Mutations in a minibinder against a Chloroflexota chromate resistance protein

The target was the chromate resistance protein from a Chloroflexota bacterium.

Target sequence: MKWMTKSGLKVGRIGCAWLIARYIDHQPQFVFCDEADMPAEALRRGAILFHIDGSEYTREGTESSFEVLLRKSNLTKNPALVLLSHIVGTADVKTSPHQRPEGAGLRALCDGLGWRYPDDDNQIIVEGFSYYDSFYQWCERQVALGRN

Starting binder sequence: GKLPMTPETREQTKKNYDFAIFTIKFAQKGKLTDKQMIANIEAILQLLEMIVKYAPIDEKIKTTVEALIKNKVKDPKKKKELLKRLEEVFAKN

This is the structural model for those sequences.
Amino acid sequence: MKWMTKSGLKVGRIGCAWLIARYIDHQPQFVFCDEADMPAEALRRGAILFHIDGSEYTREGTESSFEVLLRKSNLTKNPALVLLSHIVGTADVKTSPHQRPEGAGLRALCDGLGWRYPDDDNQIIVEGFSYYDSFYQWCERQVALGRN
Amino acid sequence: GKLPMTPETREQTKKNYDFAIFTIKFAQKGKLTDKQMIANIEAILQLLEMIVKYAPIDEKIKTTVEALIKNKVKDPKKKKELLKRLEEVFAKN
Repeated sequence: MKWMTKSGLKVGRIGCAWLIARYIDHQPQFVFCDEADMPAEALRRGAILFHIDGSEYTREGTESSFEVLLRKSNLTKNPALVLLSHIVGTADVKTSPHQRPEGAGLRALCDGLGWRYPDDDNQIIVEGFSYYDSFYQWCERQVALGRN
Repeated sequence: GKLPMTPETREQTKKNYDFAIFTIKFAQKGKLTDKQMIANIEAILQLLEMIVKYAPIDEKIKTTVEALIKNKVKDPKKKKELLKRLEEVFAKN
């Protein structure tokens, strides 16, 4: 399926794209464009919007788009994904109730990635997915040790 | 008449309705070029054309989209064309 969000990827949109690619859609196609073009382009391409204000898979209250996407996809049974969602929520939403210390580091890493590739969201996805794969593995270990 | 709904077409029609409302709100708030505004209104009309085959559309949506076209579309030929297309959708409502 085609999935669309605004260009200039940061921690939240990288995380949502990762969650889609690993757990929601076995053959995702990611499309990035300017927000001003987005509703018409999403319709024209048959793409699902994510992390766009007013759309279905976006921030709700203190929940980040990642947390909303996890919940609406029925993935909250996986405690490692839940832990990762608290980290991403902390990184992406100032009012997050979770306050995970890892969030600042993940945000900084993703910000740095955006500055390395200011005009190449496809390269940001490639490298950013490796960050999220590693962080997910760390979350699995924390869960196994009872540290979630 | 309205076409019969399957569970699949009912779900798709609801999604199209929700997306039409989102696109209307986006076009009302956005700092769009005339070309971008026209593209978004065309997307709204396409969604309404798909919906009206299966379900009634709230007449308040007609009023809202009419105001959007009249107030935000600058090209007079496009404005006239889009208003005509809007009337055609609601003639089927």

None of these binders was made or tested, and all structures and binding effects are predictions.

F19E left the starting design a far weaker predicted binder. F19, on the binder's first helix, had rested against target P39, L43 and L49, and with glutamate there the binder could not be placed reliably on the target. A charged group was probably costly to bury against these nonpolar side chains. The starting design remained the running best.

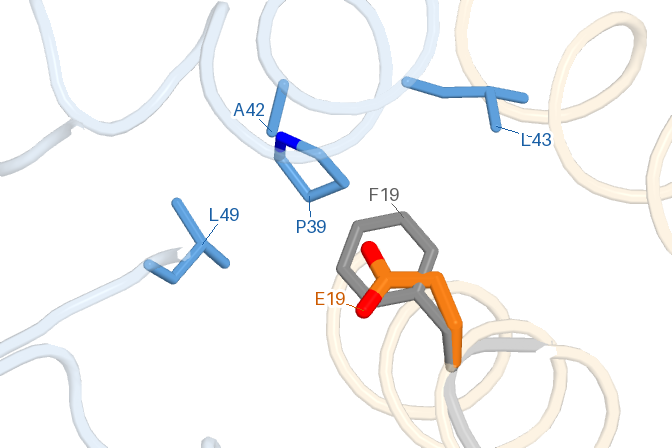
F19E laid onto the earlier design's pose near target P39, A42, L43 and L49, with the old side chain gray, the new one orange and target residues blue. The close-ups each come from a single predicted structure, whose polar contacts are dashed; the text counts only contacts that most of the models share.

In this binder, A39G reduced predicted binding. Both alanine and glycine at this second-helix position only grazed target A40, but the neighboring binder residue N40 lost its hydrogen bond to the A40 backbone. Glycine tends to loosen helices, so the effect may have been indirect. The mutation was dropped.

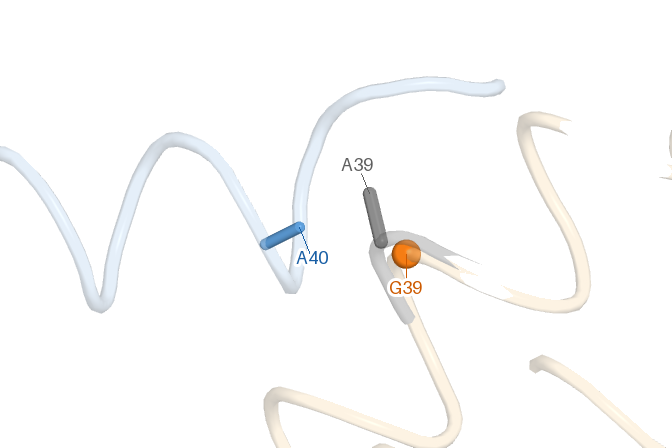
A39G in the binder, beside target A40.

Given F19M+Q28K+N40H, the variant was expected to fall short of the running best in binding the target. Binder M19 touched target P39 but no longer reached L43 or L49, and position 28 made no lasting contact before or after. Binder H40 lay against target D37, P39 and A40, without the backbone hydrogen bond that asparagine had made. Poorer coverage of the leucines was a plausible cause, but this variant could not separate the three mutations, and it was set aside.

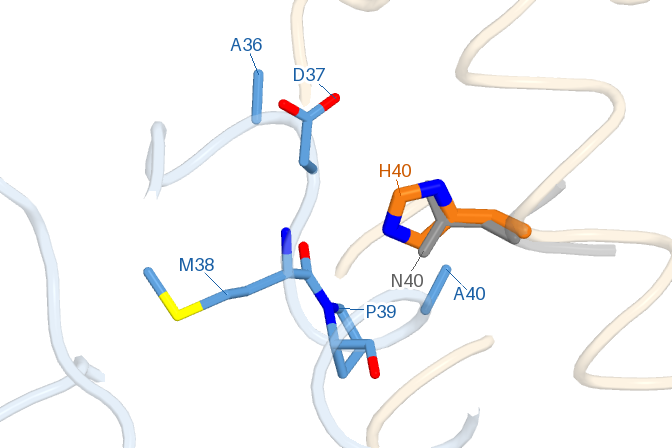
N40H in the binder, with target residues A36 through A40.

Here F22R lowered predicted binding. On the binder's first helix, F22 had covered target P39, L49, I52 and G54, whereas arginine lay along G54, S55 and E56. Binder F26 shifted its contact from target E35 to D53, and binder K29 gained a salt bridge with D53. These new contacts apparently did not make up for uncovering the nonpolar patch, and F22 was retained.

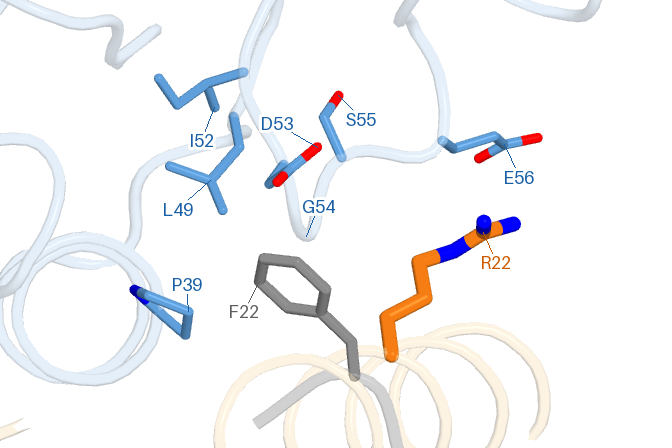
F22R in the binder, with target P39, L49 and I52 through E56.

F22Y+L32V+A39H left the design a much weaker binder in the prediction. Binder F22 had sat on the patch around target P39 and L49, L32 had reached from a loop to target A36, and A39 had brushed target A40. The variant had no dependable bound arrangement, so the loss could not be traced to the added hydroxyl, the shorter loop side chain or the bulkier histidine. It was discarded.

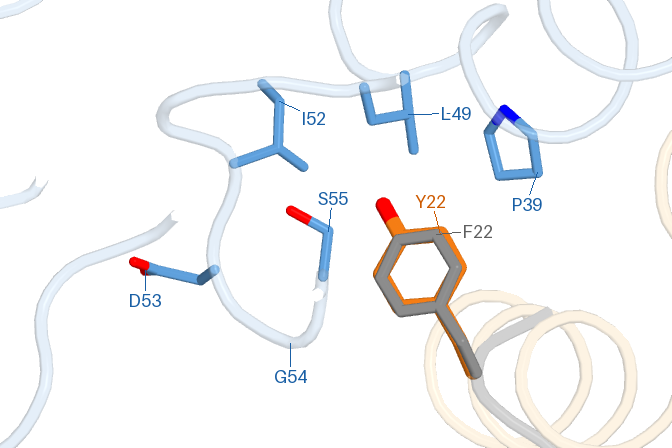
F22Y in the binder, with target P39, L49 and I52 through S55.

In this binder, T23I+D34E+M50L reduced computed binding. Isoleucine at position 23 in the first helix touched target P39, as threonine had, while positions 34 and 50 in the second helix had no consistent target contact in either form. Binder N40 lost its hydrogen bond to the backbone of target A40, which suggested a small shift at the interface. No single mutation could be blamed, and the running best was unchanged.

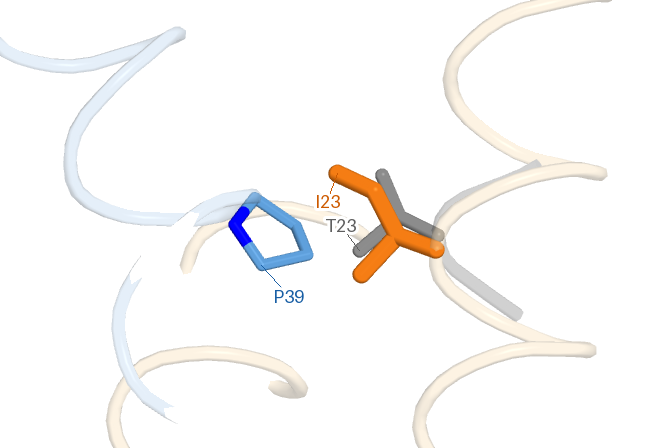
T23I in the binder, beside target P39.

Given N40V, the variant was expected to bind the target less well than the running best. Binder N40 had hydrogen-bonded to the backbone of target A40, whereas valine made only a glancing contact with target A36. A valine side chain cannot form that bond, and it apparently offered too little packing in exchange. It was not kept.

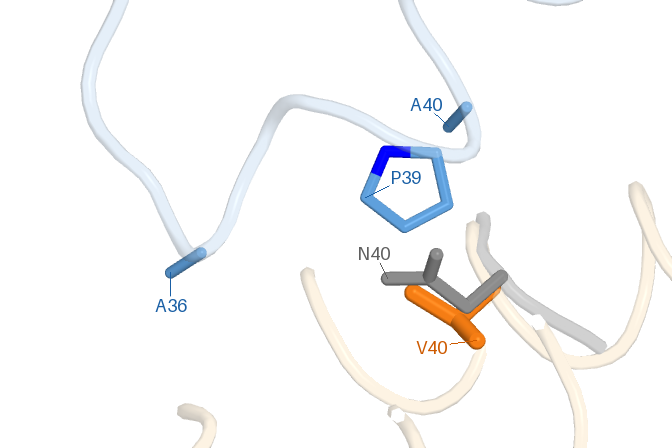
N40V in the binder, with target A36, P39 and A40.

Here Q46N lowered modeled binding. Q46, on the binder's second helix, had leaned on target L43, while asparagine made no sustained contact. The two residues carry the same amide and differ by one methylene group, so the shorter reach was a likely explanation. Glutamine stayed.

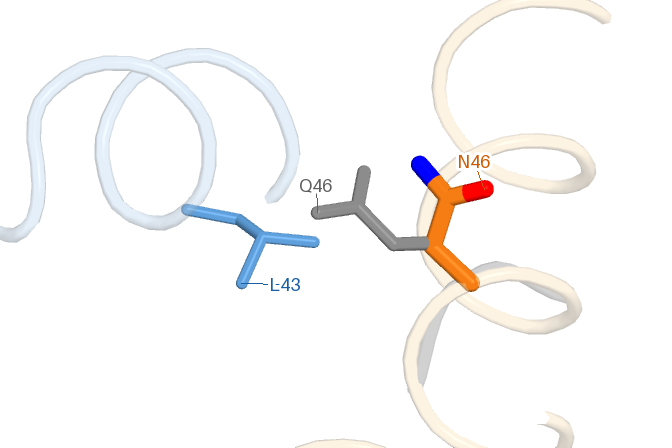
Q46N in the binder, beside target L43.

G30R left the design a stronger predicted binder. Glycine, in the loop between the binder's first two helices, had made no stable contact, whereas arginine formed a salt bridge with target E35. The long, positively charged side chain probably helped by extending the interface to this acidic residue. The gain came even though binder N40 lost its hydrogen bond to target A40, so that bond was not indispensable. This variant became the running best.

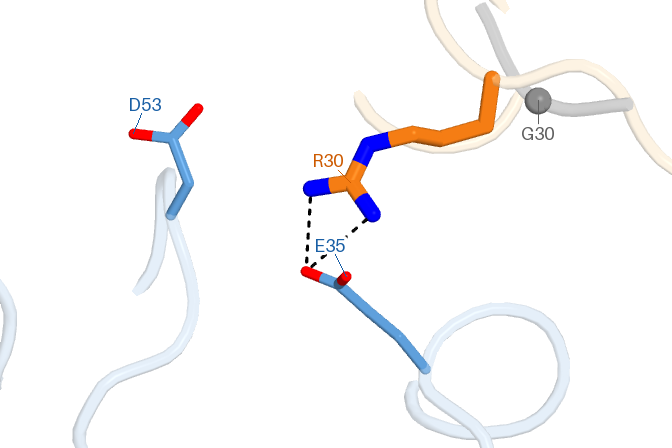
G30R in the binder, with target E35 and D53.

In this binder, F19Y+T23I+K79R boosted predicted binding. In the running best, binder F19 had touched target P39 and L49. Tyrosine kept both contacts, reached L43 as well and hydrogen-bonded to the P39 backbone. Binder I23 met P39 as threonine had, position 79 on the fourth helix stayed out of the interface, and binder Q46 no longer packed against target L43.

Tyrosine offered the most plausible explanation, since it preserved an aromatic ring on the nonpolar patch and added a hydroxyl with a partner, but its contribution was not isolated. All three mutations joined G30R in the new running best.

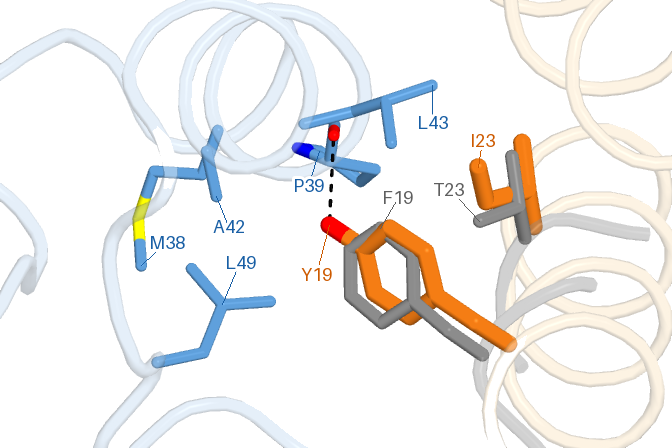
F19Y and T23I in the binder, with target M38, P39, A42, L43 and L49.

Given F22Q, the variant was expected to fall far short of the running best in binding the target. Binder F22 had spanned target P39, L49, G54 and S55, and no well-defined complex emerged with glutamine. Like arginine earlier, this flexible polar side chain seemed a poor substitute for a flat hydrophobic ring, even without a charge. The mutation was rejected.

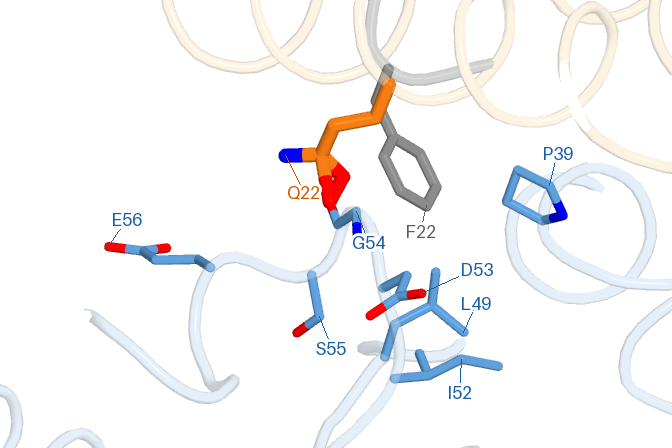
F22Q in the binder, with target P39, L49 and I52 through E56.

Here Y19G sharply lowered predicted binding. Glycine removed both the ring that had covered target P39, L43 and L49 and the hydroxyl that had bonded to the P39 backbone, and the binder's position on the target became uncertain. Glycine may also have weakened the first helix. Together with F19E, the result suggested that this site needed a large, mostly nonpolar side chain. Y19 was retained.

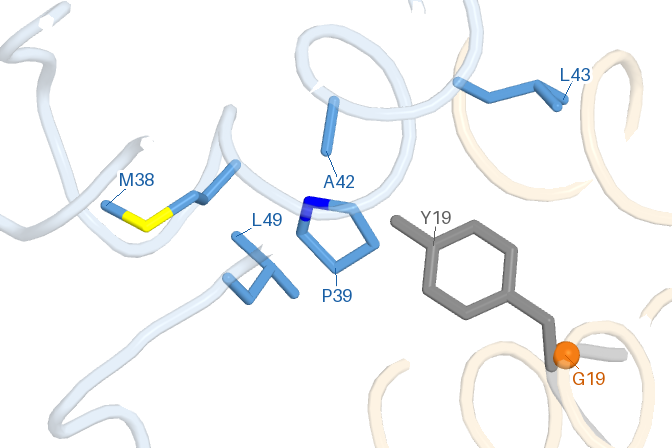
Y19G in the binder, with target M38, P39, A42, L43 and L49.

F26Y+R30G+A39K left the design a far weaker predicted binder. F26, on the binder's first helix, had contacted target A36, P39 and I52. Tyrosine instead lay against M38 and P39 and hydrogen-bonded to the backbones of E35 and M38. Returning binder position 30 to glycine removed the salt bridge with target E35, while binder K39, like alanine, only skimmed target A40. Binder N40 regained its bond to the A40 backbone.

Added hydrogen bonds therefore did not ensure a better design. Losing R30 probably contributed, given its earlier benefit as a single mutation, but the effects of the other two mutations were unresolved. None was carried forward.

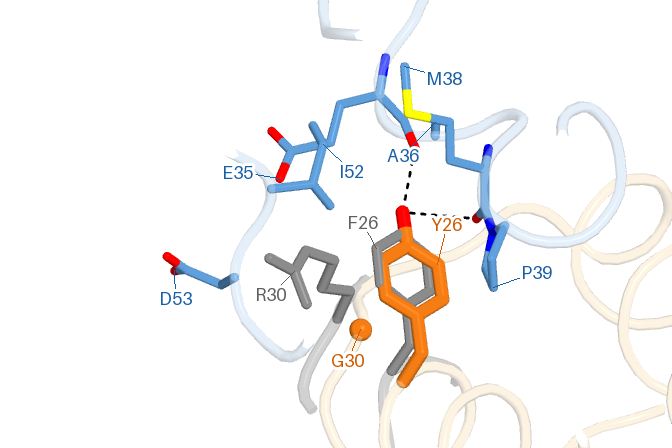
F26Y and R30G in the binder, with target E35, A36, M38, P39, I52 and D53.

In this binder, Y19M+F22T+Q46D greatly reduced computed binding. The variant lost both binder rings that had shared target P39 and L49, and it placed a negative charge where binder Q46 had lightly touched target L43. No trustworthy bound structure was obtained. The result was consistent with a need for aromatic residues at positions 19 and 22, although the loss could not be divided among the mutations. The running best stood.

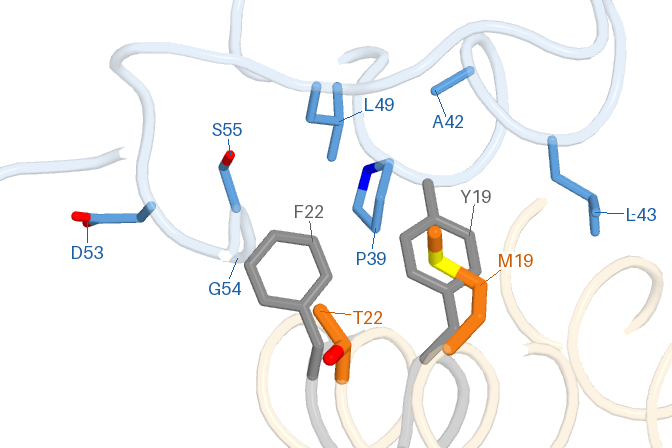
F22T and Y19M in the binder, with target P39, A42, L43, L49 and D53 through S55.

Given A39I, the variant was expected to trail the running best in binding the target. Isoleucine made no more than the marginal contact with target A40 that alanine had made, and binder Q36, about one helical turn away, lost its hydrogen bond to target D37. Both glycine and isoleucine had thus fared worse while disturbing a nearby bond. Alanine may have suited the position because it is small and favors a regular helix, and it was kept.

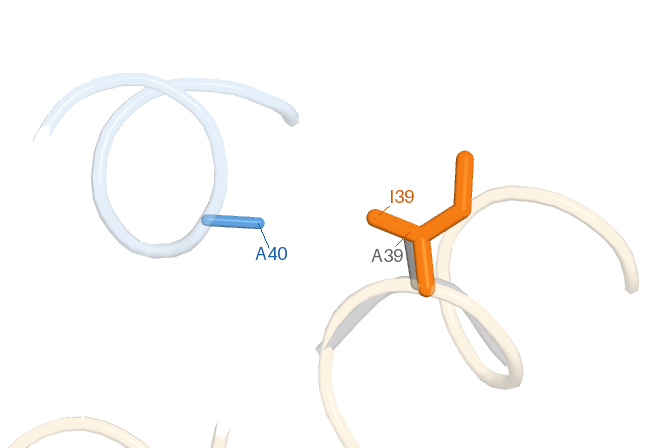
A39I in the binder, beside target A40.

Here N40H raised predicted binding. In the running best, binder N40 had made only faint contact with target A36, P39 and A40. Histidine settled against target D37, P39 and A40 and hydrogen-bonded to the A40 backbone. Its ring apparently supplied both a packing surface and a polar group, which valine had not.

The same mutation had appeared in the unfavorable F19M+Q28K+N40H variant, where it made no such bond. That result may have reflected the accompanying mutations or the different parent design. N40H was now added to the running best.

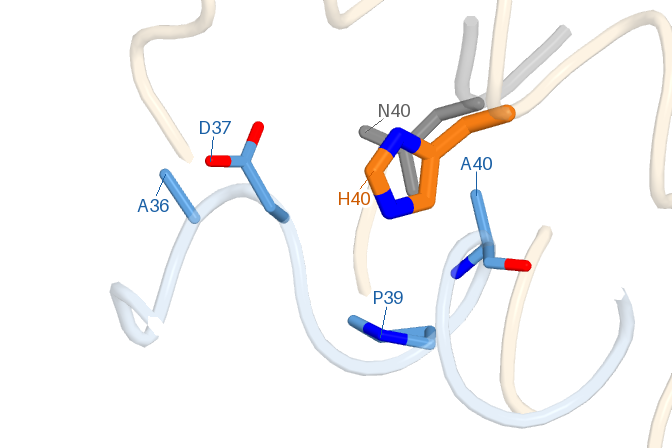
N40H in the binder, with target A36, D37, P39 and A40.

F22A left the design a much weaker binder as modeled. Binder F22 had stretched across target P39, L49, I52, G54 and S55, and alanine held none of these contacts. Since alanine is nonpolar and well suited to helices, the loss pointed to the size and shape of the ring as well as its hydrophobicity. F22 was again retained.

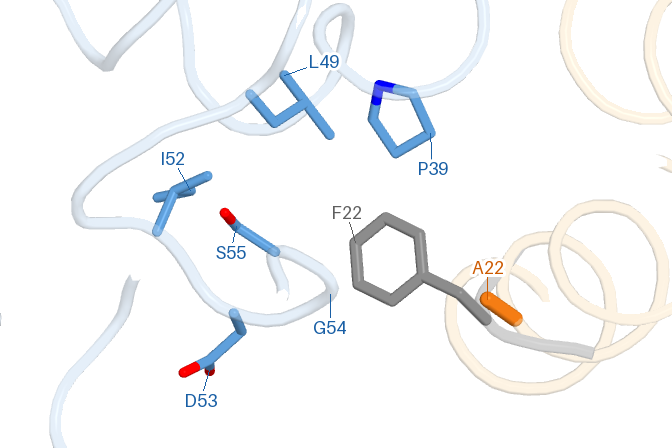
F22A in the binder, with target P39, L49 and I52 through S55.

In this binder, A20V+P76E+V89I did not appreciably alter predicted binding. Position 20 on the binder's first helix and positions 76 and 89 on its fourth made no persistent target contact before or after, which probably explained the neutral result. The mutations were not adopted.

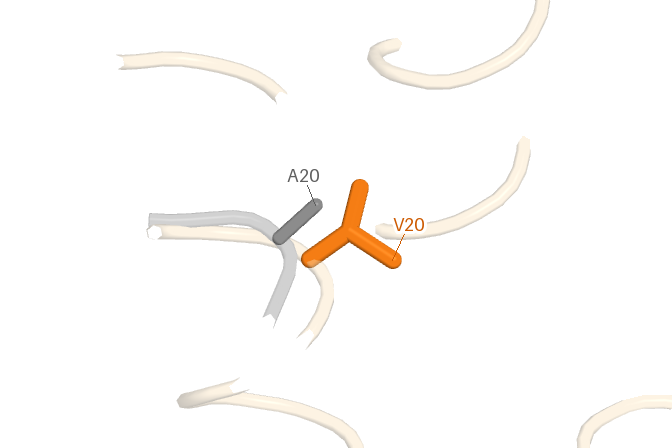
A20V in the binder, with no target residue close enough to be drawn.

The best design overall carried F19Y+T23I+G30R+N40H+K79R. It was predicted to bind far better than the starting design, and its interface was modeled with confidence.

Final binder sequence: GKLPMTPETREQTKKNYDYAIFIIKFAQKRKLTDKQMIAHIEAILQLLEMIVKYAPIDEKIKTTVEALIKNKVKDPKKRKELLKRLEEVFAKN

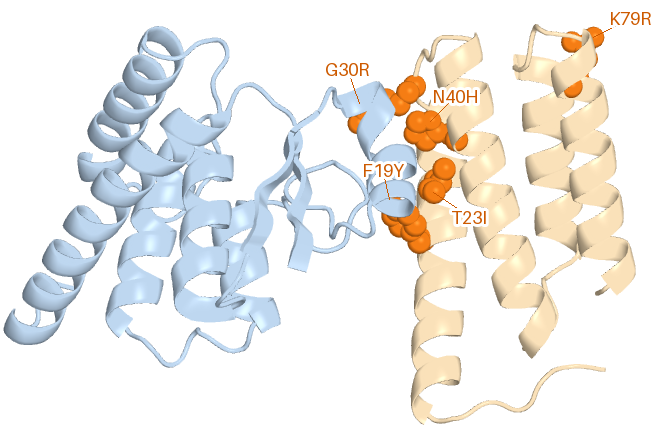
The final complex, with the target pale blue, the binder pale orange and the side chains that differ from the start shown as orange spheres.

Overall, the predictions favored a binder that covered the nonpolar patch formed by target P39, L43, L49 and I52 with aromatic rings from its first helix. Position 19 was served by phenylalanine or tyrosine, with tyrosine adding a backbone hydrogen bond in the best design, and phenylalanine outperformed every replacement tried at position 22. Around these, binder I23 and F26 met target P39, F26 and L32 met target A36, A43 met target A40, and L47 met target L43, although none of these supporting positions was varied alone.

Beside that patch, the predictions favored polar side chains able to reach a specific partner: binder R30 paired with target E35, Q36 bonded to target D37, and H40 both packed against the target and bonded to its A40 backbone. They disfavored small or charged residues at binder positions 19 and 22, glutamine at 22, valine at 40, shortening Q46 to asparagine, and replacing A39 with either glycine or a bulkier residue. New polar contacts accompanied predicted gains only when the aromatic packing was preserved.